Substitutions in a nanobody designed against (R)-mandelonitrile lyase

The surface of (R)-mandelonitrile lyase covered by this nanobody consisted mostly of beta strands, with aromatic and aliphatic side chains lying among a few charged ones.

Target sequence: MWASNGDINASGGLVTFEPGARSAWHTHPYGQYLMVTSGVGLIQEWGKPIREIHPGDVVWCPPDVKHWHGASPATAMTHLAVTGTVDGKNAEWLEKVTDDQYNDR

Starting nanobody: EVQLVESGGGLVQAGGSLRLSCAASGFTGSFAWEGWYRQAPGKQRVVVASIFGPDSTIYSNSVKGRFTISRDNAKNTVYLQMNSLKPEDTAVYYCAKMPGVNSRSIVDAKLYWGQGTQVTVSS

Modelled complex:
């Protein structure tokens, strides 16, 4: 937890993914909460199955855990992101998620 | 057992103001996120204001500039000051709070909900 940490600030934003859109694989050095507000989202931790996430779900993405998230093929997905940030840095972006990876459900 | 109790709702004329309060009991830690949702009849529950970190805030576009979220950590209470109220702000307003999570894997976080308080804005 990073609330009130002197070296880590929280930043936030509403993020919308169009149907089938997704992030690259990435990590958050200081963690991130995702709070789904509409649509059906997908999230996958490296080495684990893809999970669906739905409006009202809140997910903690811990520091240094490689993952991606995005929208299902059928709907857009909007979430609130609350991300630990130091010196404007809140993510380490890695490789793109391939169509085969996205569809491995 | 965490309990959240909202208060401050009621009937107000358009252009008026209300201040909602949400007190938490049964929790001895800090909350990583606190916020207000609202639900109009026949619609889904949506977030209108969030407070997190030291004093970071996010508002939905429909309330930005009119609503202000704040908190008093000594009273374990979060507030929503609602100014310039419009009839479309009529809804049940829900407080929600989320404790911090200490996990090394991606996990669901627990979001606690109050029972809601009705706000009705007449034209």
């Amino acid at each position: 937890m990073w609330a009130s940490n002197g070296d880590i600030n929280a930043s936030g934003g509403l993020v919308t993914f169009e149907p089938g859109a997704r992030s690259a694989w990435h990590t958050h050095p200081y963690g991130q909460y995702l709070m789904v507000t509409s649509g059906v989202g997908l999230i996958q931790e490296w080495g684990k199955p893809i999970r669906e996430i739905h409006p009202g779900d809140v997910v903690w993405c811990p520091p240094d855990v490689k993952h991606w998230h995005g929208a299902s093929p059928a709907t857009a997905m909007t979430h609130l992101a609350v991300t630990g940030t130091v010196d404007g840095k809140n993510a380490e972006w890695l490789e793109k998620v391939t169509d085969d990876q996205y569809n491995d459900r | 057992e965490v309990q959240l109790v909202e208060s401050g709702g009621g009937l107000v004329q358009a252009g008026g103001s209300l201040r909602l309060s949400c007190a938490a009991s049964g929790f001895t830690g800090s909350f990583a996120w606190e916020g207000w949702y609202r639900q109009a009849p026949g619609k889904q529950r949506v977030v209108v204001a969030s407070i997190f970190g030291p004093d970071s805030t996010i508002y939905s576009n429909s309330v930005k500039g009119r609503f202000t979220i704040s908190r008093d950590n000594a009273k374990n209470t979060v507030y929503l000051q609602m100014n310039s109220l419009k009839p479309e702000d009529t809804a049940v307003y829900y407080c929600a709070k989320m404790p911090g999570v200490n996990s090394r894997s991606i996990v669901d976080a627990k979001l606690y909900w109050g029972q809601g308080t009705q706000v009705t804005v007449s034209s």

All structures and outcomes described here were computed, and none was checked by experiment. Residues were numbered sequentially along each chain, without an antibody numbering scheme. Each variant was made from and compared with the baseline, the best design up to that point.

The substitution p.Arg104Gln removed the charge from a CDR3 arginine that only grazed target Pro62 and Val65. It was predicted to be tolerated, and the baseline was kept. Glutamine brushed the same residues, suggesting that the charge contributed little. Elsewhere, binder Trp33 gained contact with target Leu80.

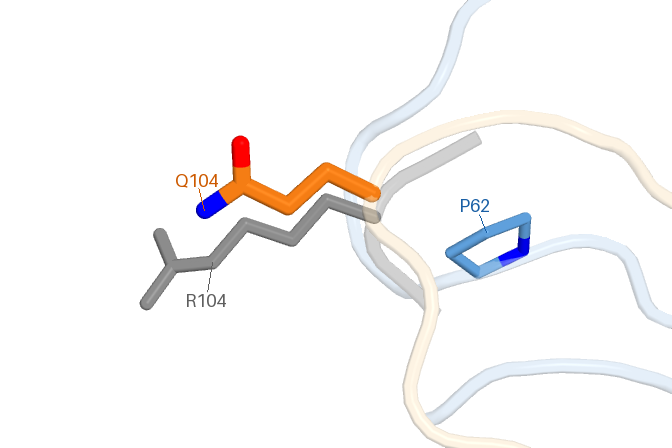
The p.Arg104Gln site, with the old side chain in gray, the new one in orange and target Pro62 in blue. Here and below, any dashes link polar atoms that lie close in one sampled model; the text goes by what most predictions agree on, which may be fewer bonds.

In p.Ile106Leu, the original CDR3 residue lay against target Ile43, Glu45, Cys61, Val65 and His67, with a backbone hydrogen bond to Glu45. The variant was predicted to bind about as well and was not adopted. Leucine kept the bond and most of the packing, trading target Val65 for Val59, so the site apparently accepted either aliphatic shape.

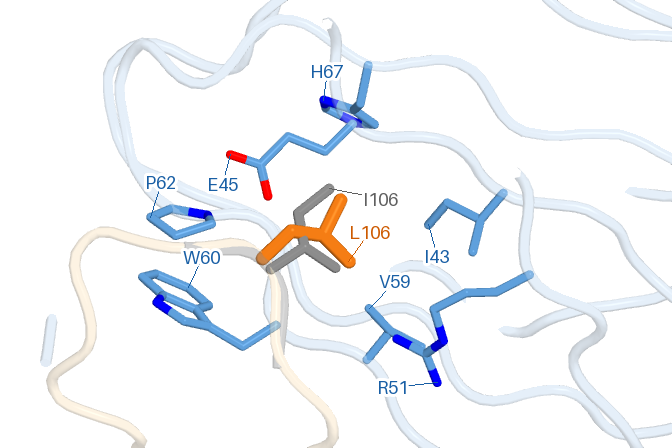
The p.Ile106Leu substitution among target Ile43, Glu45, Val59 and His67.

With p.Val107Tyr, an aromatic ring replaced a CDR3 valine whose backbone was hydrogen-bonded to that of target Trp60. This was predicted to be damaging, and valine stayed. The variant could not be placed reliably on the target, though one possibility was that the ring disturbed the pairing of the backbones.

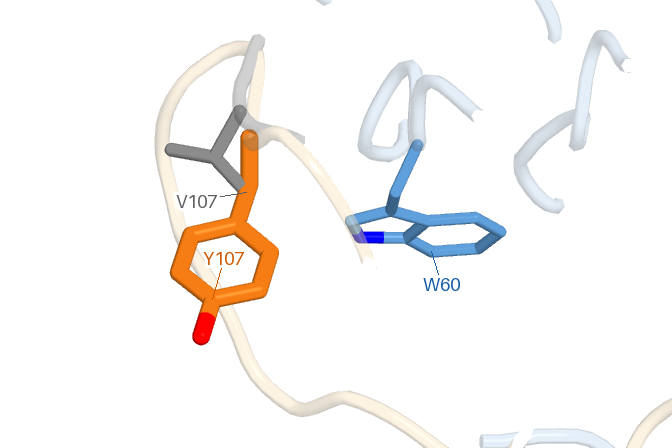
The p.Val107Tyr substitution beside target Trp60.

Ser103 in CDR3 made only glancing contact with target Trp60 and Pro62. Its replacement, p.Ser103Leu, was predicted to bind far worse and was dropped. No dependable pose emerged. Serine's light contacts did not explain so large a loss, but the loop may have lacked room for leucine.

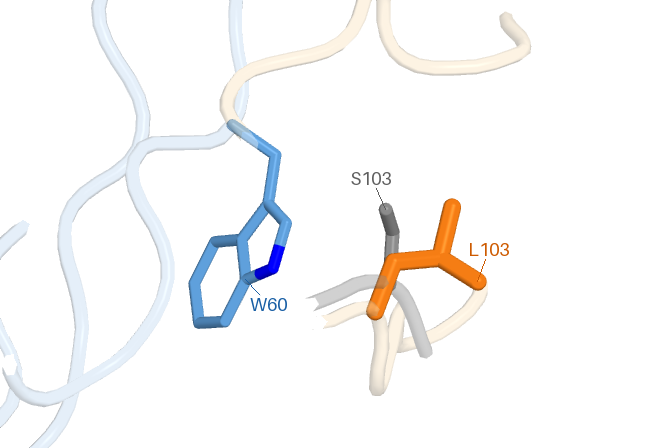
Target Trp60 and the binder's p.Ser103Leu substitution.

The variant p.Val101Gly deleted a CDR3 side chain that rested on target Trp60. It was predicted to bind worse and was set aside. Its binding geometry was uncertain, but glycine plausibly both uncovered the tryptophan and made the loop more flexible.

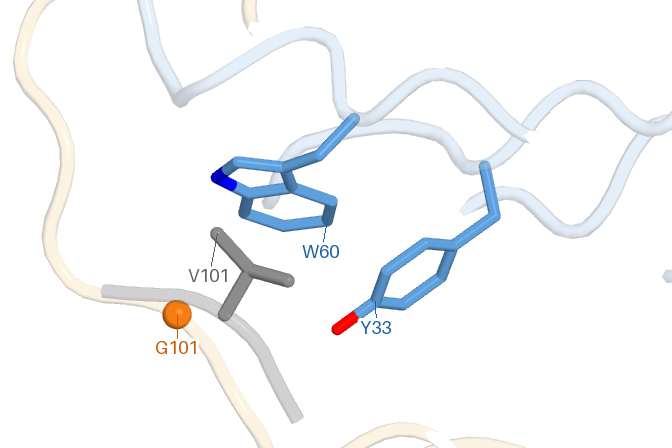
The p.Val101Gly site with target Tyr33 and Trp60.

In p.Ala109Tyr, the CDR3 alanine being replaced both touched target Val58 and shared a backbone-to-backbone hydrogen bond with it. The substitution was predicted to be severely damaging, so alanine remained. The modelled complex had no well-defined arrangement. Paired backbones sit close together, which probably left too little space for a tyrosine ring.

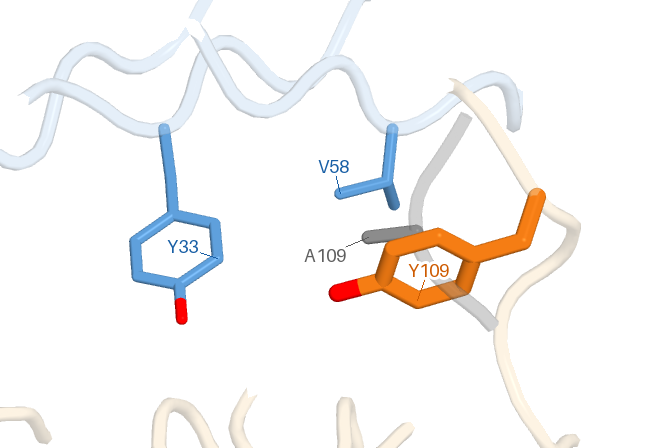
The p.Ala109Tyr substitution near target Tyr33 and Val58.

The substitution p.Val107Leu lengthened the binder valine whose backbone paired with target Trp60. Predicted binding was far worse, and the baseline stood. No reliable pose was available to explain this. Since leucine fared worse than the larger tyrosine, size alone seemed an unlikely cause; valine's beta branching, which favors an extended backbone, may have mattered.

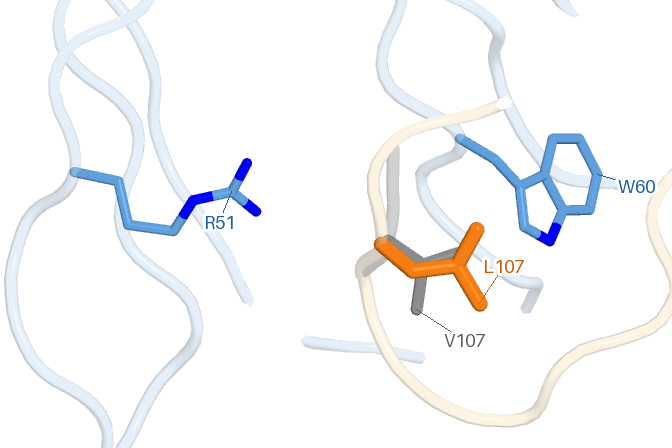
The p.Val107Leu site with target Arg51 and Trp60.

In CDR2, p.Ser56Asp put a negative charge on a position with no consistent target contact. It was predicted to be tolerated but was not carried forward. Aspartate just reached target Ala10, and was probably too peripheral to matter.

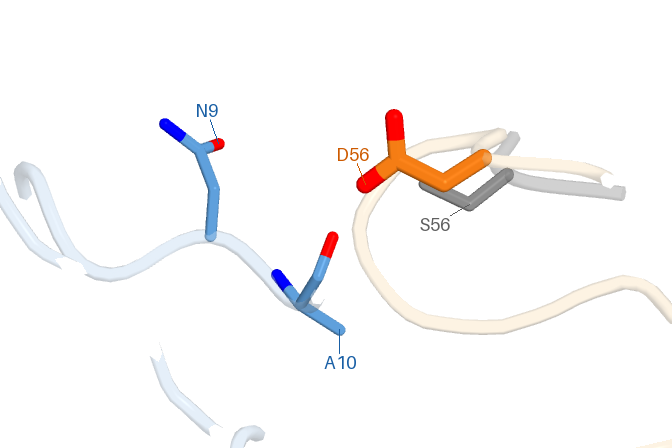
The p.Ser56Asp substitution beside target Asn9 and Ala10.

Also in CDR2, p.Ile58Tyr replaced an isoleucine lying on target Gly12 and Leu80. Predicted binding was essentially unchanged, and isoleucine was retained. Tyrosine held Leu80 but lost Gly12, while binder Val47 met target Met35. The ring apparently supplied a comparable nonpolar surface.

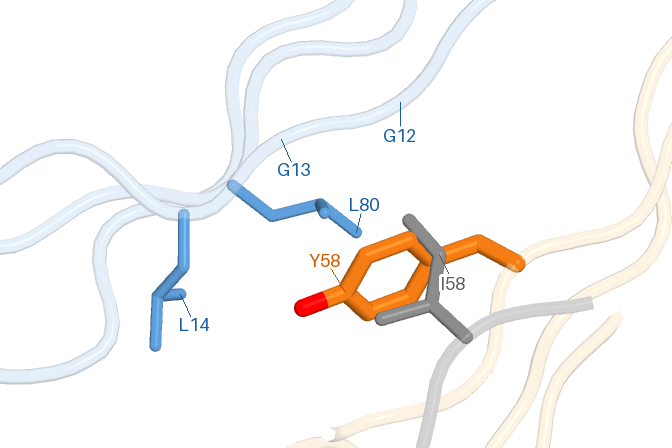
The p.Ile58Tyr site with target Gly12, Gly13, Leu14 and Leu80.

The variant p.Ile106Arg placed a long, charged side chain where the binder's isoleucine nestled among target Ile43, Glu45, Cys61, Val65 and His67. It was predicted to be highly damaging and was discarded. Its pose was unresolved. Despite the nearby glutamate, this largely nonpolar pocket probably could not accommodate arginine's length or offset the cost of burying its charge.

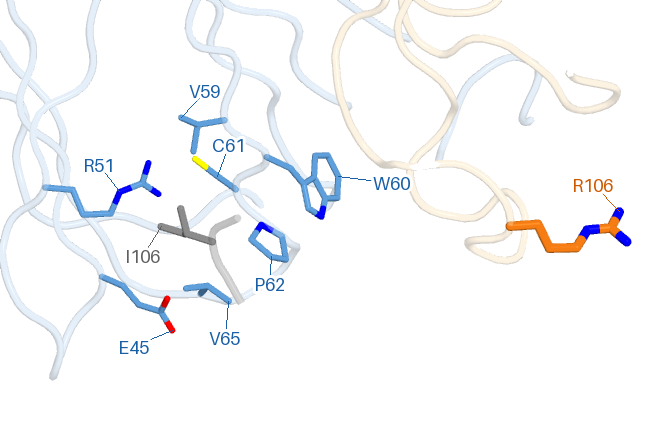
The p.Ile106Arg variant laid onto the earlier design's pose, near target Glu45, Val59, Cys61 and Val65.

With p.Val101Glu, an acid replaced the binder valine that leaned on target Trp60. The change was predicted to be tolerated, leaving the baseline as it was. Glutamate lay against target Tyr33 and Trp60, and its backbone hydrogen-bonded to Tyr33. Set beside the glycine result, this suggested that the position needed side-chain carbons for packing, which glutamate's methylenes could provide.

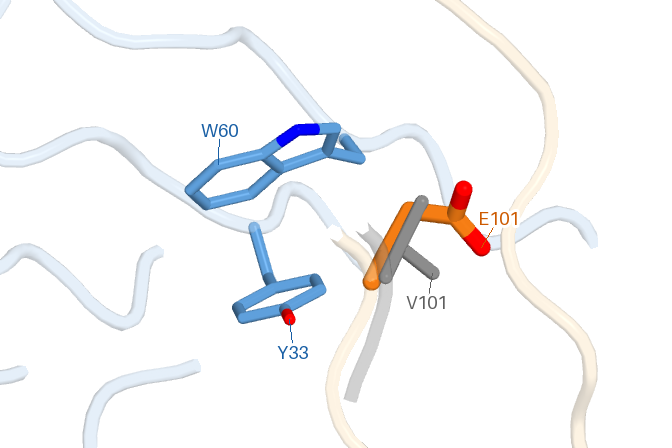
Target Tyr33 and Trp60 around the p.Val101Glu substitution.

Gly100 in CDR3 only skimmed target Tyr33. The variant p.Gly100Pro was predicted to bind better and became the baseline. Proline settled against target Met1, and binder Met98 gained contact with target Met35. The benefit may have come from this added packing, from proline's ring restricting the loop to a suitable shape, or from both.

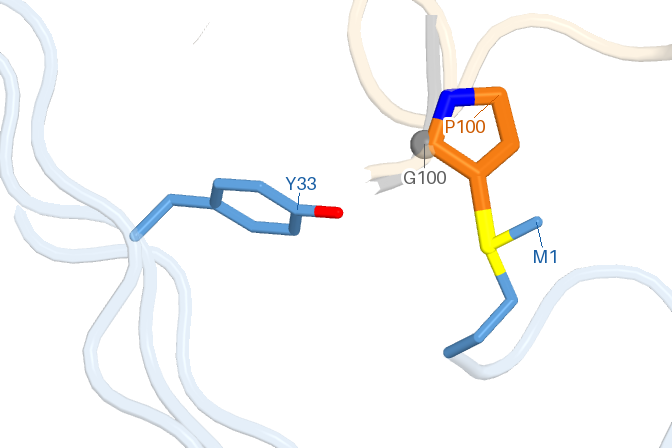
The p.Gly100Pro site with target Met1 and Tyr33.

On that background, p.Arg104Asp reversed the charge of the binder arginine at the fringe of target Pro62 and Val65. The reversal was predicted to be tolerated and was not kept. Aspartate made the same faint contacts. With positive, neutral and negative residues faring alike, this side chain probably faced mostly solvent.

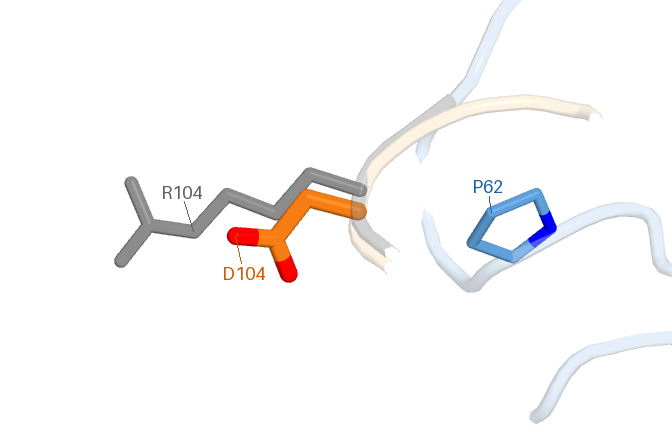
The p.Arg104Asp substitution next to target Pro62.

The substitution p.Pro54Arg replaced a CDR2 proline that had no lasting contact with the target. It was predicted to be advantageous and joined Pro100 in the baseline. Arginine hydrogen-bonded to the backbone of target Gly6 and lay along Asn9, so its reach and its hydrogen-bond donors likely helped. Elsewhere, binder Ile106 gained target Pro62, while binder Met98 lost target Met35 and binder Ser105 lost a hydrogen bond to target Lys48.

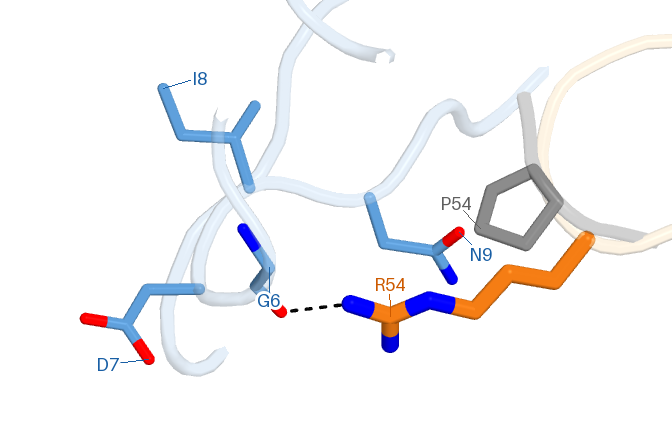
The p.Pro54Arg site with target Gly6, Asp7, Ile8 and Asn9.

In this baseline, binder Ile58 covered target Gly12, Gly13, Leu14 and Leu80, and p.Ile58Asn made it polar. The variant was predicted to bind worse and was rejected. Asparagine found no stable contact, and binder Trp33, Phe52 and Pro100 lost their respective contacts with target Leu80, Ser11 and Met1, although binder Ser105 and Ala109 gained others. Given that tyrosine had been tolerated, the patch seemed to need a sizeable nonpolar partner.

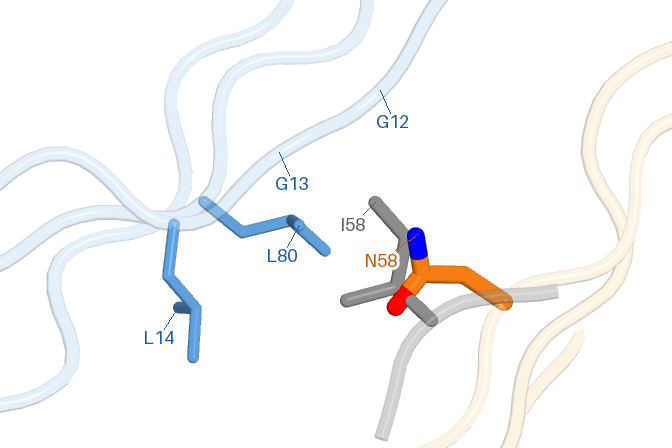
Target Gly12, Gly13, Leu14 and Leu80 around the p.Ile58Asn substitution.

In CDR3, p.Met98Val shortened a side chain that rested on target Tyr33 and Val58. This was predicted to be advantageous, and it entered the baseline. Valine kept both contacts, and binder Ala109 now also reached target Tyr33. A compact, less flexible side chain may have done the same job while letting the loop sit closer.

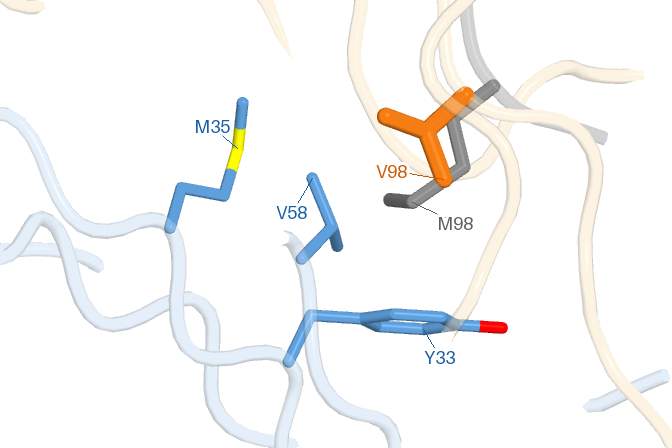
The p.Met98Val site with target Tyr33, Met35 and Val58.

The variant p.Ala109Val enlarged the binder alanine that now touched target Tyr33 and Val58 and paired with the latter's backbone. It was predicted to bind about equally well, so alanine stayed. Valine preserved those interactions and added target Trp60, while binder Val98 reached target Met35. There appeared to be room for a small branched residue, though the extra contacts brought no clear gain.

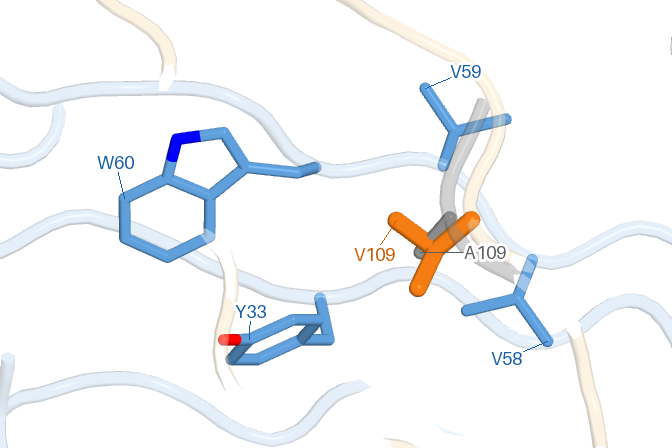
The p.Ala109Val substitution among target Tyr33, Val58, Val59 and Trp60.

With p.Ser103Thr, a methyl group was added to the binder serine, whose backbone by then hydrogen-bonded to target Trp60. The substitution was predicted to be tolerated and was not retained. Threonine only brushed target Trp60 and Pro62, while binder Ser105 regained its hydrogen bond to target Lys48. The contrast with leucine suggested a preference for small, polar residues here.

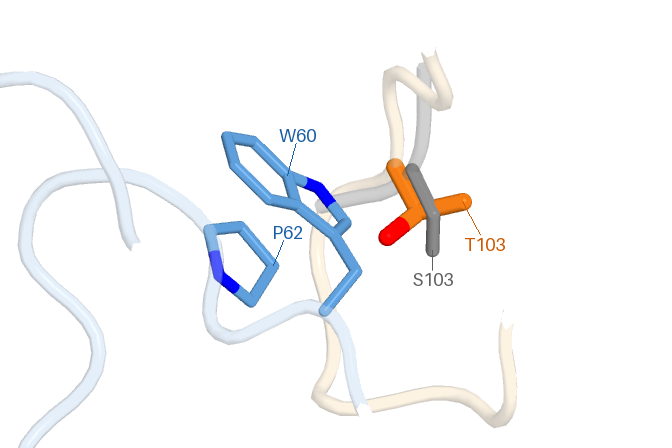
The p.Ser103Thr site with target Trp60 and Pro62.

The best design overall was p.Pro54Arg + p.Met98Val + p.Gly100Pro. It was predicted to bind far better than the starting nanobody, and its interface was modelled with confidence.

Final nanobody: EVQLVESGGGLVQAGGSLRLSCAASGFTGSFAWEGWYRQAPGKQRVVVASIFGRDSTIYSNSVKGRFTISRDNAKNTVYLQMNSLKPEDTAVYYCAKVPPVNSRSIVDAKLYWGQGTQVTVSS

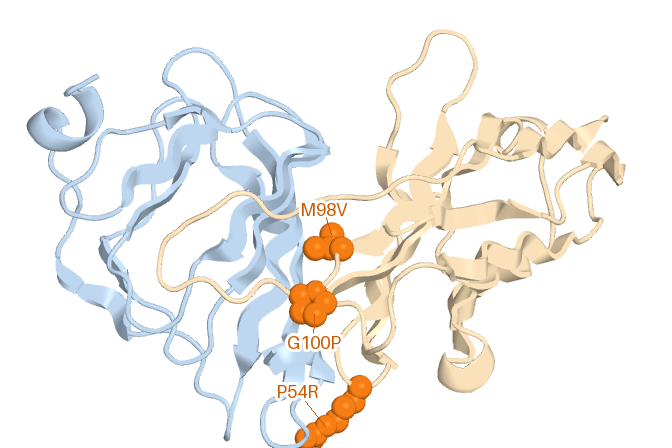
The whole final complex, with the target in pale blue, the binder in pale orange and the side chains that differ from the start as orange spheres.

The predictions favored a binder whose CDR3 paired its backbone with the target strand carrying Val58 and Trp60. That stretch did best with valine at binder position 107, alanine or valine at 109, and isoleucine or leucine at 106 in the pocket by target Ile43, Cys61 and His67. Earlier in the loop, they favored a compact valine at 98, proline at 100, a side chain able to cover target Trp60 at 101, and serine or threonine at 103. In CDR2, they favored arginine at 54, reaching target Gly6 and Asn9, and a large hydrophobic or aromatic residue at 58. Binder Asp108 formed a salt bridge with target Arg51, and binder Ala32, Trp33, Phe52 and Leu111 added packing, but none of these was varied.

Binder positions 56 and 104 accepted changes of charge with little predicted effect. The substitutions to avoid, according to the predictions, were arginine at 106, leucine or tyrosine at 107, bulky residues at 103 or 109, glycine at 101 and a small polar residue such as asparagine at 58.